Scientist: The target is a DUF402 domain-containing protein from Janibacter: MSPAWSRWRRARAVPVPEGVELARGERVLATAATTGDEVVVITTHRLVVPGGALAGGRPWHLVDRGRWDPETDELSVTWVDHGPAGQWTLTDAGAVPDLLRERVQATIVLVEEVSVDRQRRARVVLRKDLASGRMLAQTIVGRGCDPDDPDLVAATEVVADRLAEQIGLEG

The starting minibinder is: MLRYVYETEFGNDNTIIYLKVYDKDGKLLAKERFEGKKGETVPLEIEVKDVDPKDVLVEMRIYKK

Predicted structure:
Amino acid sequence: MSPAWSRWRRARAVPVPEGVELARGERVLATAATTGDEVVVITTHRLVVPGGALAGGRPWHLVDRGRWDPETDELSVTWVDHGPAGQWTLTDAGAVPDLLRERVQATIVLVEEVSVDRQRRARVVLRKDLASGRMLAQTIVGRGCDPDDPDLVAATEVVADRLAEQIGLEG
Amino acid sequence: MLRYVYETEFGNDNTIIYLKVYDKDGKLLAKERFEGKKGETVPLEIEVKDVDPKDVLVEMRIYKK
């Protein structure tokens, strides 16, 4: 009985999906086929869907919201940069929805709400780039706000300055 | 010379993104503005001279026109 070499062979039987090229240290965590003949790929670093708009993948810190609907088997993703939303119906979801949620959560270090008043709001999120371990700030300006509003810019820059000091000290 | 690069594909023409780089004291070292173009990959690039990558904070500011 040789359970050790069986596990070794089993690991070799889970190949990287065609069309996915991993970076050094990147691993595939799970995959799921879609009804549209695509494969959703969860890696340590990014979401990849070969053969389409997400063939190059997008890092987890660009995800704004992930959603899983188990009644319809629908996985969906929105992006902080307002890129085209992703939506897929999975034929056998497996671990993909849970891992997507876990990977996105892992990027979120700190969230700070900023409000000049009820109509002028923004959110500052400190995210971790899971590929590099580096931190970045994302300032998401509220709908309908002027991006050049001097009061909103000033309020969010105070937050960014404070975060820069904290990260520099942790350095 | 330090260069930060992010690539993004905007799904519309309404998004503006700024990249800002701050030093450890919160001083703004660089700022670049990018506009989304539907269906195109927009490289988000910013260069900062004479700094260690570990000593800066990069901020992405996301706006809708």

Colleague: All structures and effects here come from computation, with nothing measured experimentally.

Scientist: True or false: Leu57→Pro + Lys64→Leu in the binder strengthens binding.

Colleague: False; predicted binding gets far weaker, with no reliable bound arrangement. Leu57 normally rests against target Leu136, Leu163, Ala164 and Ile167, and Lys64 against target His82. Both belong to the binder's fifth strand, which pairs with a target strand. Proline may distort that pairing, though neither mutation is isolated here.

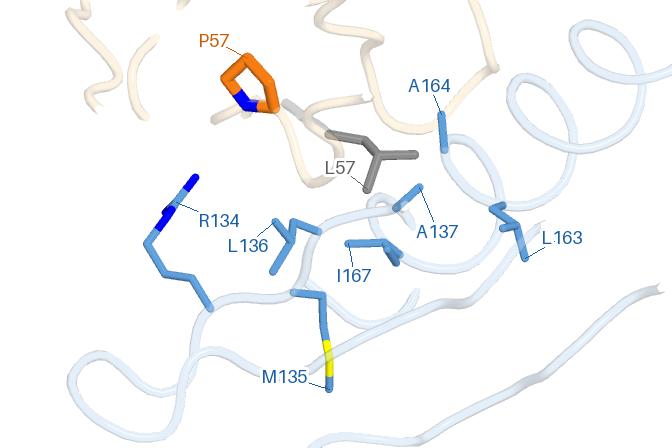
Leu57→Pro, overlaid on the earlier pose near target Leu136, Leu163 and Ile167, with the old side chain gray, the new orange and target residues blue. The close-ups each come from a single predicted structure, whose polar contacts are dashed; the description keeps to bonds found in a majority of the models.

Scientist: I wonder how Glu9→Arg affects recognition of the target.

Colleague: Predicted recognition suffers badly. Glu9, on the first strand, only grazes target Gly83 and Pro84, yet the variant has no dependable placement. Repulsion from nearby target Arg58 is one possible cause.

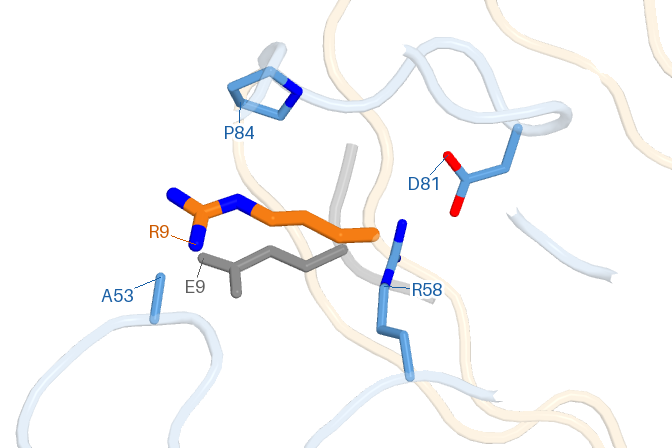
Glu9→Arg near target Arg58, Asp81 and Pro84.

Scientist: Does Leu57→Val raise, lower or preserve binding?

Colleague: It lowers predicted binding sharply, leaving no convincing complex. Valine is shorter and probably cannot reach the hydrophobic patch that leucine covers between the target's strand and helix.

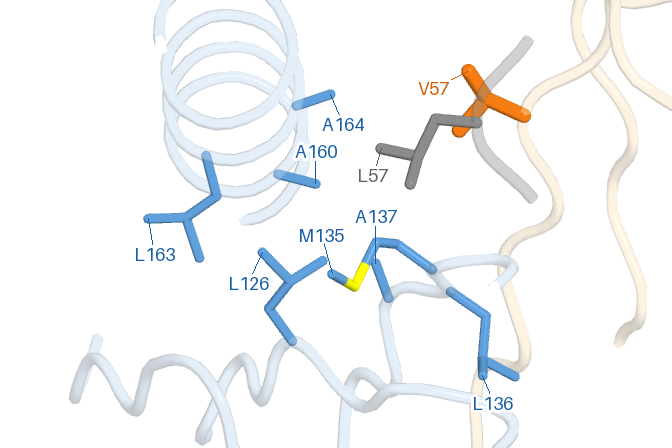
Leu57→Val near target Leu136, Leu163 and Ala164.

Scientist: Is Phe10→Ser + Ile62→Leu harmful or helpful?

Colleague: Very harmful, apparently; no settled complex is predicted. Phe10, on the first strand, has no consistent target contact but might support the fold. Ile62 meets target Val80 and forms backbone hydrogen bonds with target Thr139 and Val141. Either mutation could be responsible.

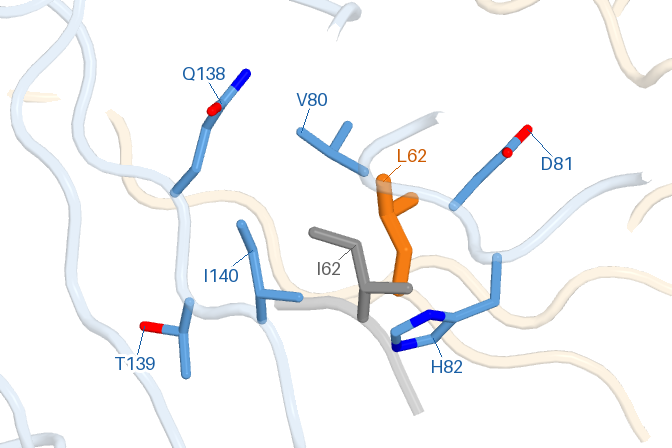
Ile62→Leu near target Val80, Asp81 and Thr139.

Scientist: Is Asp23→Val + Leu57→Trp worse at binding than the best design so far?

Colleague: Yes, it is predicted to be worse. Binder loop position 23 has little contact either way. Trp57 lies against target Ala137, Ala160 and Ala164 but loses Leu136, Leu163 and Ile167, suggesting that the ring fits leucine's site poorly. New links from binder Tyr18 and Lys31 to target Asp148 do not rescue the pair.

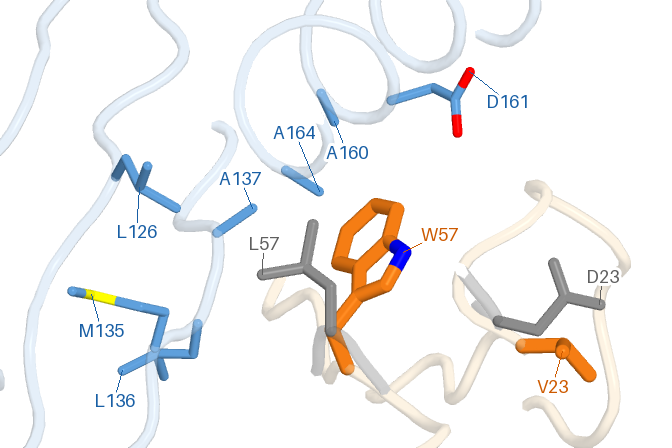
Asp23→Val + Leu57→Trp with target Ala137, Ala160 and Ala164.

Scientist: True or false: Tyr18→Lys + Leu57→Val strengthens binding.

Colleague: False; modelled binding is much weaker, and the placement uncertain. Tyr18, on the second strand, only brushes target Asp148. Leu57→Val alone is already very damaging, so this says little about the lysine.

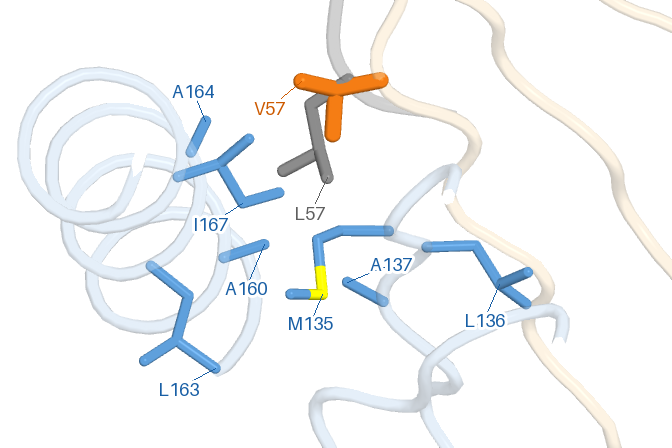
Leu57→Val near target Leu136, Leu163 and Ile167.

Scientist: Could you help me understand what Glu59→Gln does to recognition?

Colleague: Recognition suffers greatly, with no trustworthy complex predicted. Glu59, on the fifth strand, touches target Ala137 and hydrogen-bonds to target Thr139. Glutamine has nearly the same shape, so the carboxylate's charge or its hydrogen-bond acceptors probably matter.

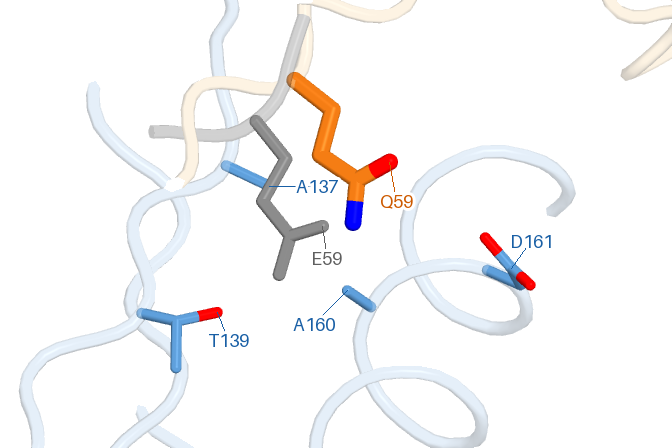
Glu59→Gln near target Ala137 and Thr139.

Scientist: Indicate whether Thr15→Asn raises, lowers or preserves binding.

Colleague: It lowers predicted binding. Thr15, on the second strand, sits against target His82 and hydrogen-bonds to it, whereas asparagine hardly touches it. That loss seems to outweigh added packing between binder Thr8 and target Asp81.

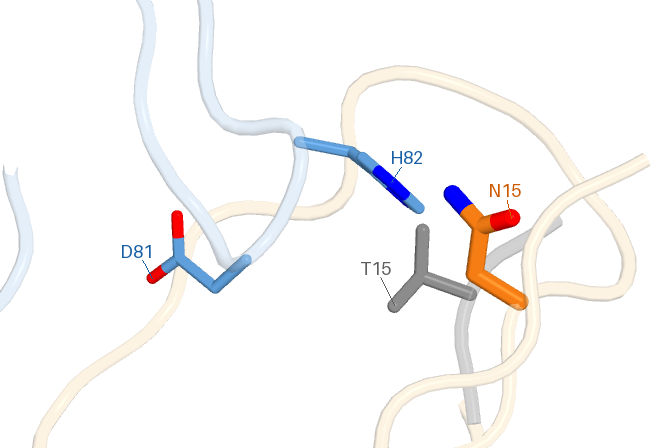
Thr15→Asn near target Asp81 and His82.

Scientist: Is Glu9→Val harmful or helpful?

Colleague: Helpful, according to the prediction, and it is carried forward. Valine settles against target Pro84, which glutamate only skims. A compact nonpolar side chain plausibly suits the proline ring better than a charged one.

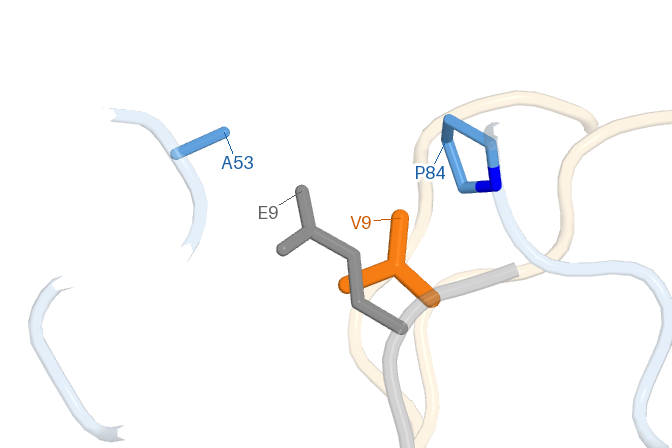
Glu9→Val near target Ala53 and Pro84.

Scientist: Is Tyr18→Ala + Lys64→Gly worse than the best design so far?

Colleague: Yes, far worse, with no clear binding arrangement predicted. In the Val9 design, Tyr18 contacts target Pro147, while Lys64 leans on target His82 and shares a backbone hydrogen bond with target Gly144. Both side chains are stripped away, and glycine may also loosen the strand; their shares cannot be separated.

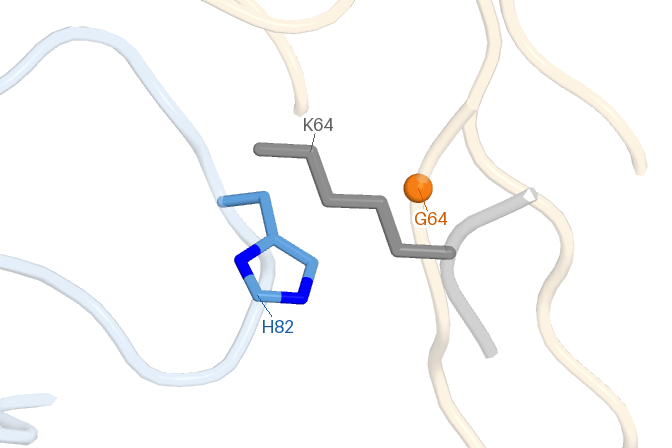
Lys64→Gly, overlaid on the earlier pose beside target His82.

Scientist: True or false: Tyr6→Glu strengthens binding.

Colleague: True, predicted binding improves greatly, and Glu6 joins Val9 in the best design so far. On the first strand, glutamate keeps tyrosine's hydrogen bond to target His61 and contact with target Leu62, but no longer packs against the histidine. Binder Ile62 gains contact with target Asp81. These modest shifts don't explain so large a gain.

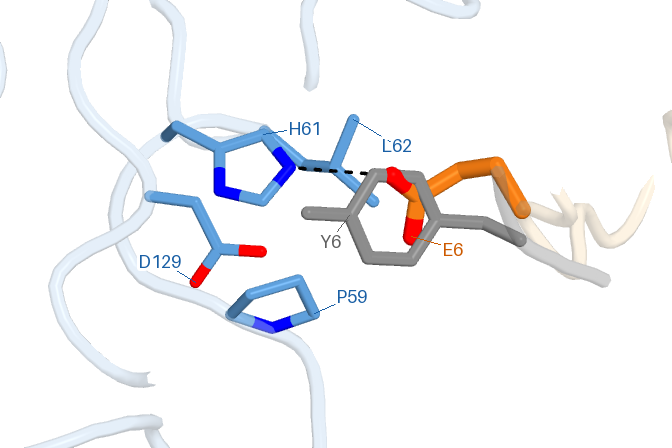
Tyr6→Glu near target His61 and Leu62.

Scientist: I wonder what Glu59→Phe does to recognition.

Colleague: Computed recognition suffers severely, and the binder finds no reliable position. Phenylalanine cannot supply the side-chain hydrogen bond to target Thr139. Together with the glutamine result, this suggests a need for the carboxylate.

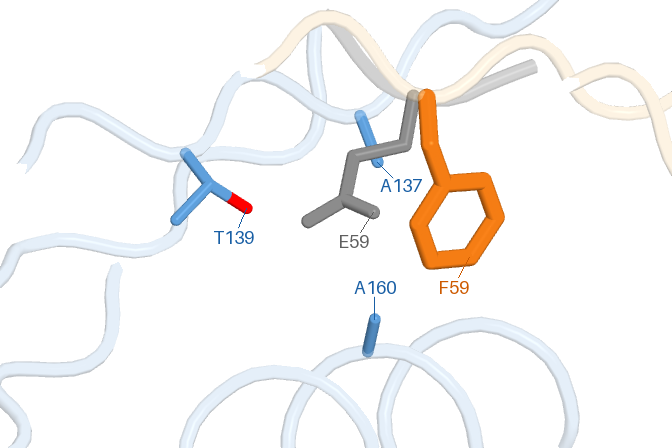
Glu59→Phe near target Ala137, Thr139 and Ala160.

Scientist: Does Arg61→Ser raise, lower or preserve binding?

Colleague: It roughly preserves predicted binding and is not kept. On the fifth strand, serine loses arginine's hydrogen bond to target Thr156 and most contact with target Thr139. The salt bridge from binder Lys20 to target Glu157 also goes, while binder Tyr4 and Val58 replace Leu57 against target Leu136, perhaps compensating.

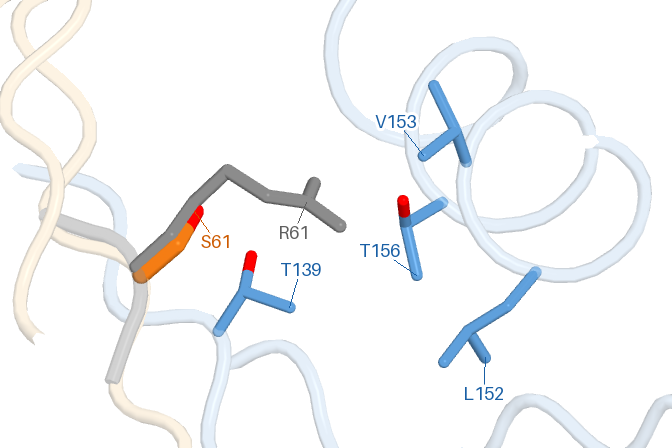
Arg61→Ser near target Thr139 and Thr156.

Scientist: Is Arg61→Gln + Lys64→Leu harmful or helpful?

Colleague: Helpful in the prediction, so both are kept. Gln61 retains contact with target Thr139 but loses the bond to Thr156. Leu64 keeps target His82 and Gly144 and adds packing against Arg143, plausibly easier without lysine's positive charge. The surrounding contacts shift as they do with Ser61. That hints at leucine as the contributor, but neither mutation appears alone.

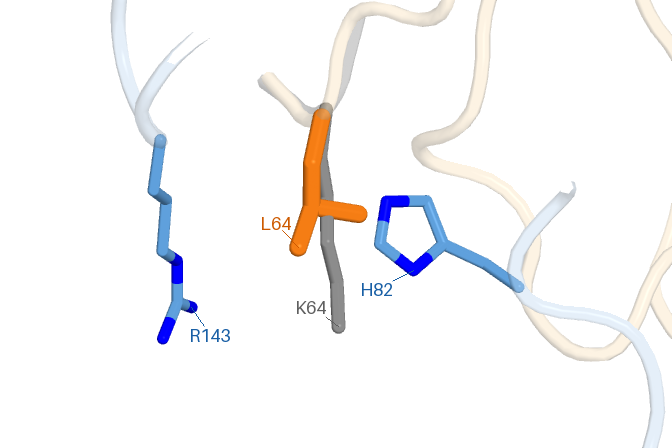
Lys64→Leu near target His82 and Arg143.

Scientist: Is Ile62→Leu by itself worse than the best design so far?

Colleague: Yes, predicted binding is worse. Both residues touch target Asp81 and keep the backbone bonds to target Thr139 and Val141, so the contacts don't explain it. Isoleucine's stronger preference for strands might.

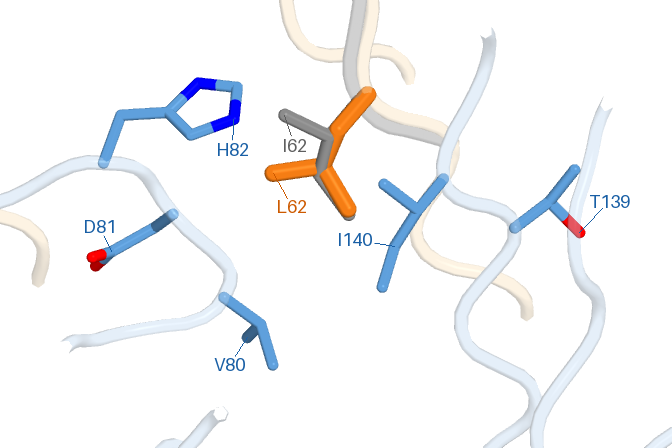
Ile62→Leu near target Val80, Asp81 and Thr139.

Scientist: True or false: Glu59→Phe strengthens binding now that Gln61 and Leu64 are present.

Colleague: False; predicted binding again gets far weaker. This time the ring has a modelled position, against target Ala137 and Ala160. The bond to target Thr139 is gone, and binder Leu57 loses target Ala137 and Leu163, possibly through crowding. Added contacts from binder Tyr22 and Tyr63 don't make up for it.

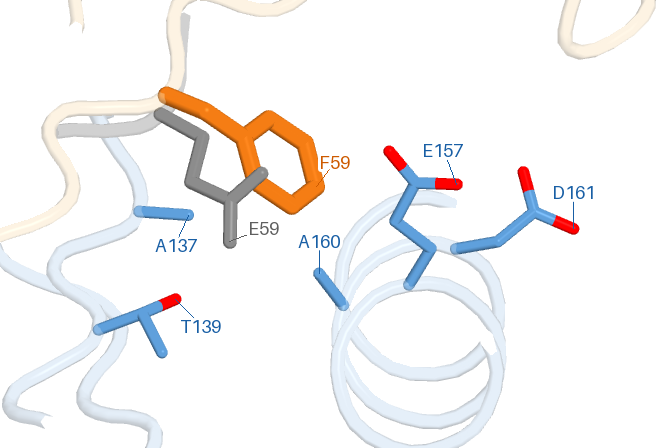
Glu59→Phe near target Ala137, Thr139 and Ala160.

Scientist: Help me understand how Lys24→Arg affects recognition.

Colleague: Predicted recognition looks essentially the same, so lysine stays. From a binder loop, arginine rests on target Gly168, where lysine only brushes the helix end. The charge is unchanged, and this peripheral contact seems to add little.

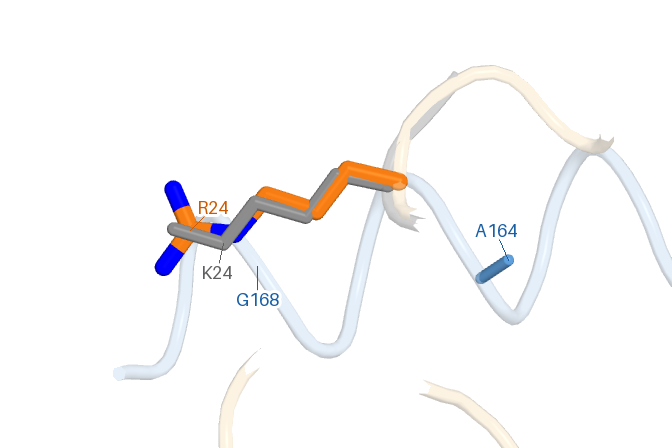
Lys24→Arg near target Ala164 and Gly168.

Scientist: Indicate whether Val58→Trp raises, lowers or preserves binding.

Colleague: It lowers predicted binding steeply, leaving no credible complex. Val58 touches target Leu136 and pairs its backbone with target Ala137. Tryptophan is probably too bulky to let the strands meet there.

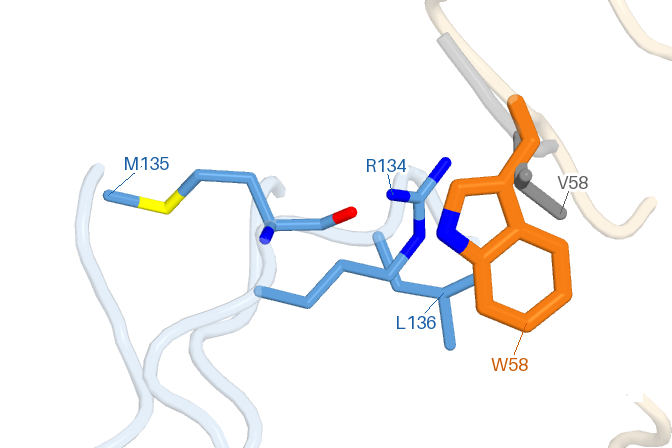
Val58→Trp, overlaid on the earlier pose near target Arg134, Met135 and Leu136.

Scientist: Is Val9→His worse than the best design so far?

Colleague: No, it is predicted to be about equivalent, and valine stays. Histidine trades target Pro84 for target Arg58, while binder Tyr4 gains target Arg134. One set of contacts seems to substitute for the other.

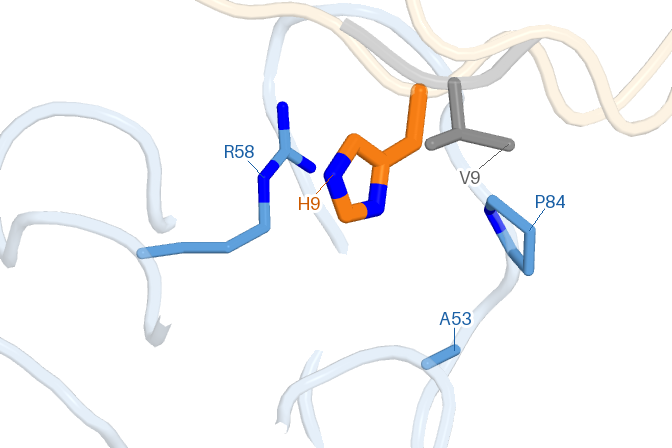
Val9→His near target Arg58 and Pro84.

Scientist: Which design is best overall?

Colleague: The one carrying Tyr6→Glu + Glu9→Val + Arg61→Gln + Lys64→Leu, predicted to bind far better than the start: MLRYVEETVFGNDNTIIYLKVYDKDGKLLAKERFEGKKGETVPLEIEVKDVDPKDVLVEMQIYLK

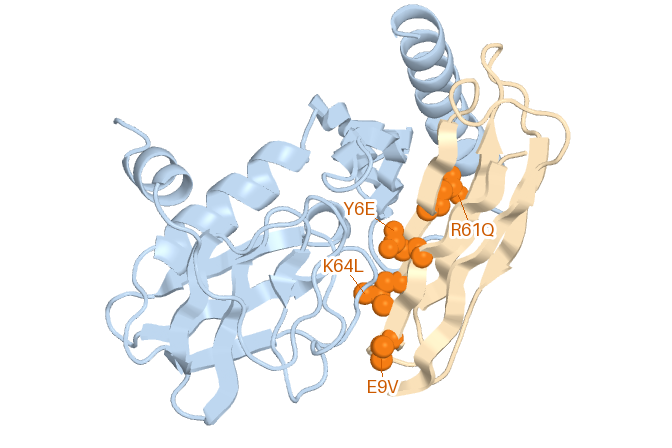
The whole final complex, with the target pale blue, the binder pale orange and side chains that differ from the start as orange spheres.

Scientist: What does this target want from a binder?

Colleague: The predictions favor a strand whose backbone pairs with target Ala137, Thr139 and Val141 and continues to Gly144. Along it, they favor binder Leu57 against the target's hydrophobic helix face, compact Val58, Glu59 bonding to target Thr139, and isoleucine over leucine at 62. Position 61 is more tolerant, and glutamine there does well together with Leu64 beside target His82 and Arg143.

Elsewhere on the binder, they favor Glu6 by target His61 and valine or histidine at 9, and in the starting design threonine over asparagine at 15. They argue against arginine at 9, shortening Leu57, a large ring at 58, and glutamine or phenylalanine at 59. Proline or tryptophan at 57 and trimming positions 18 and 64 also look unfavorable, though that evidence comes only from paired mutations.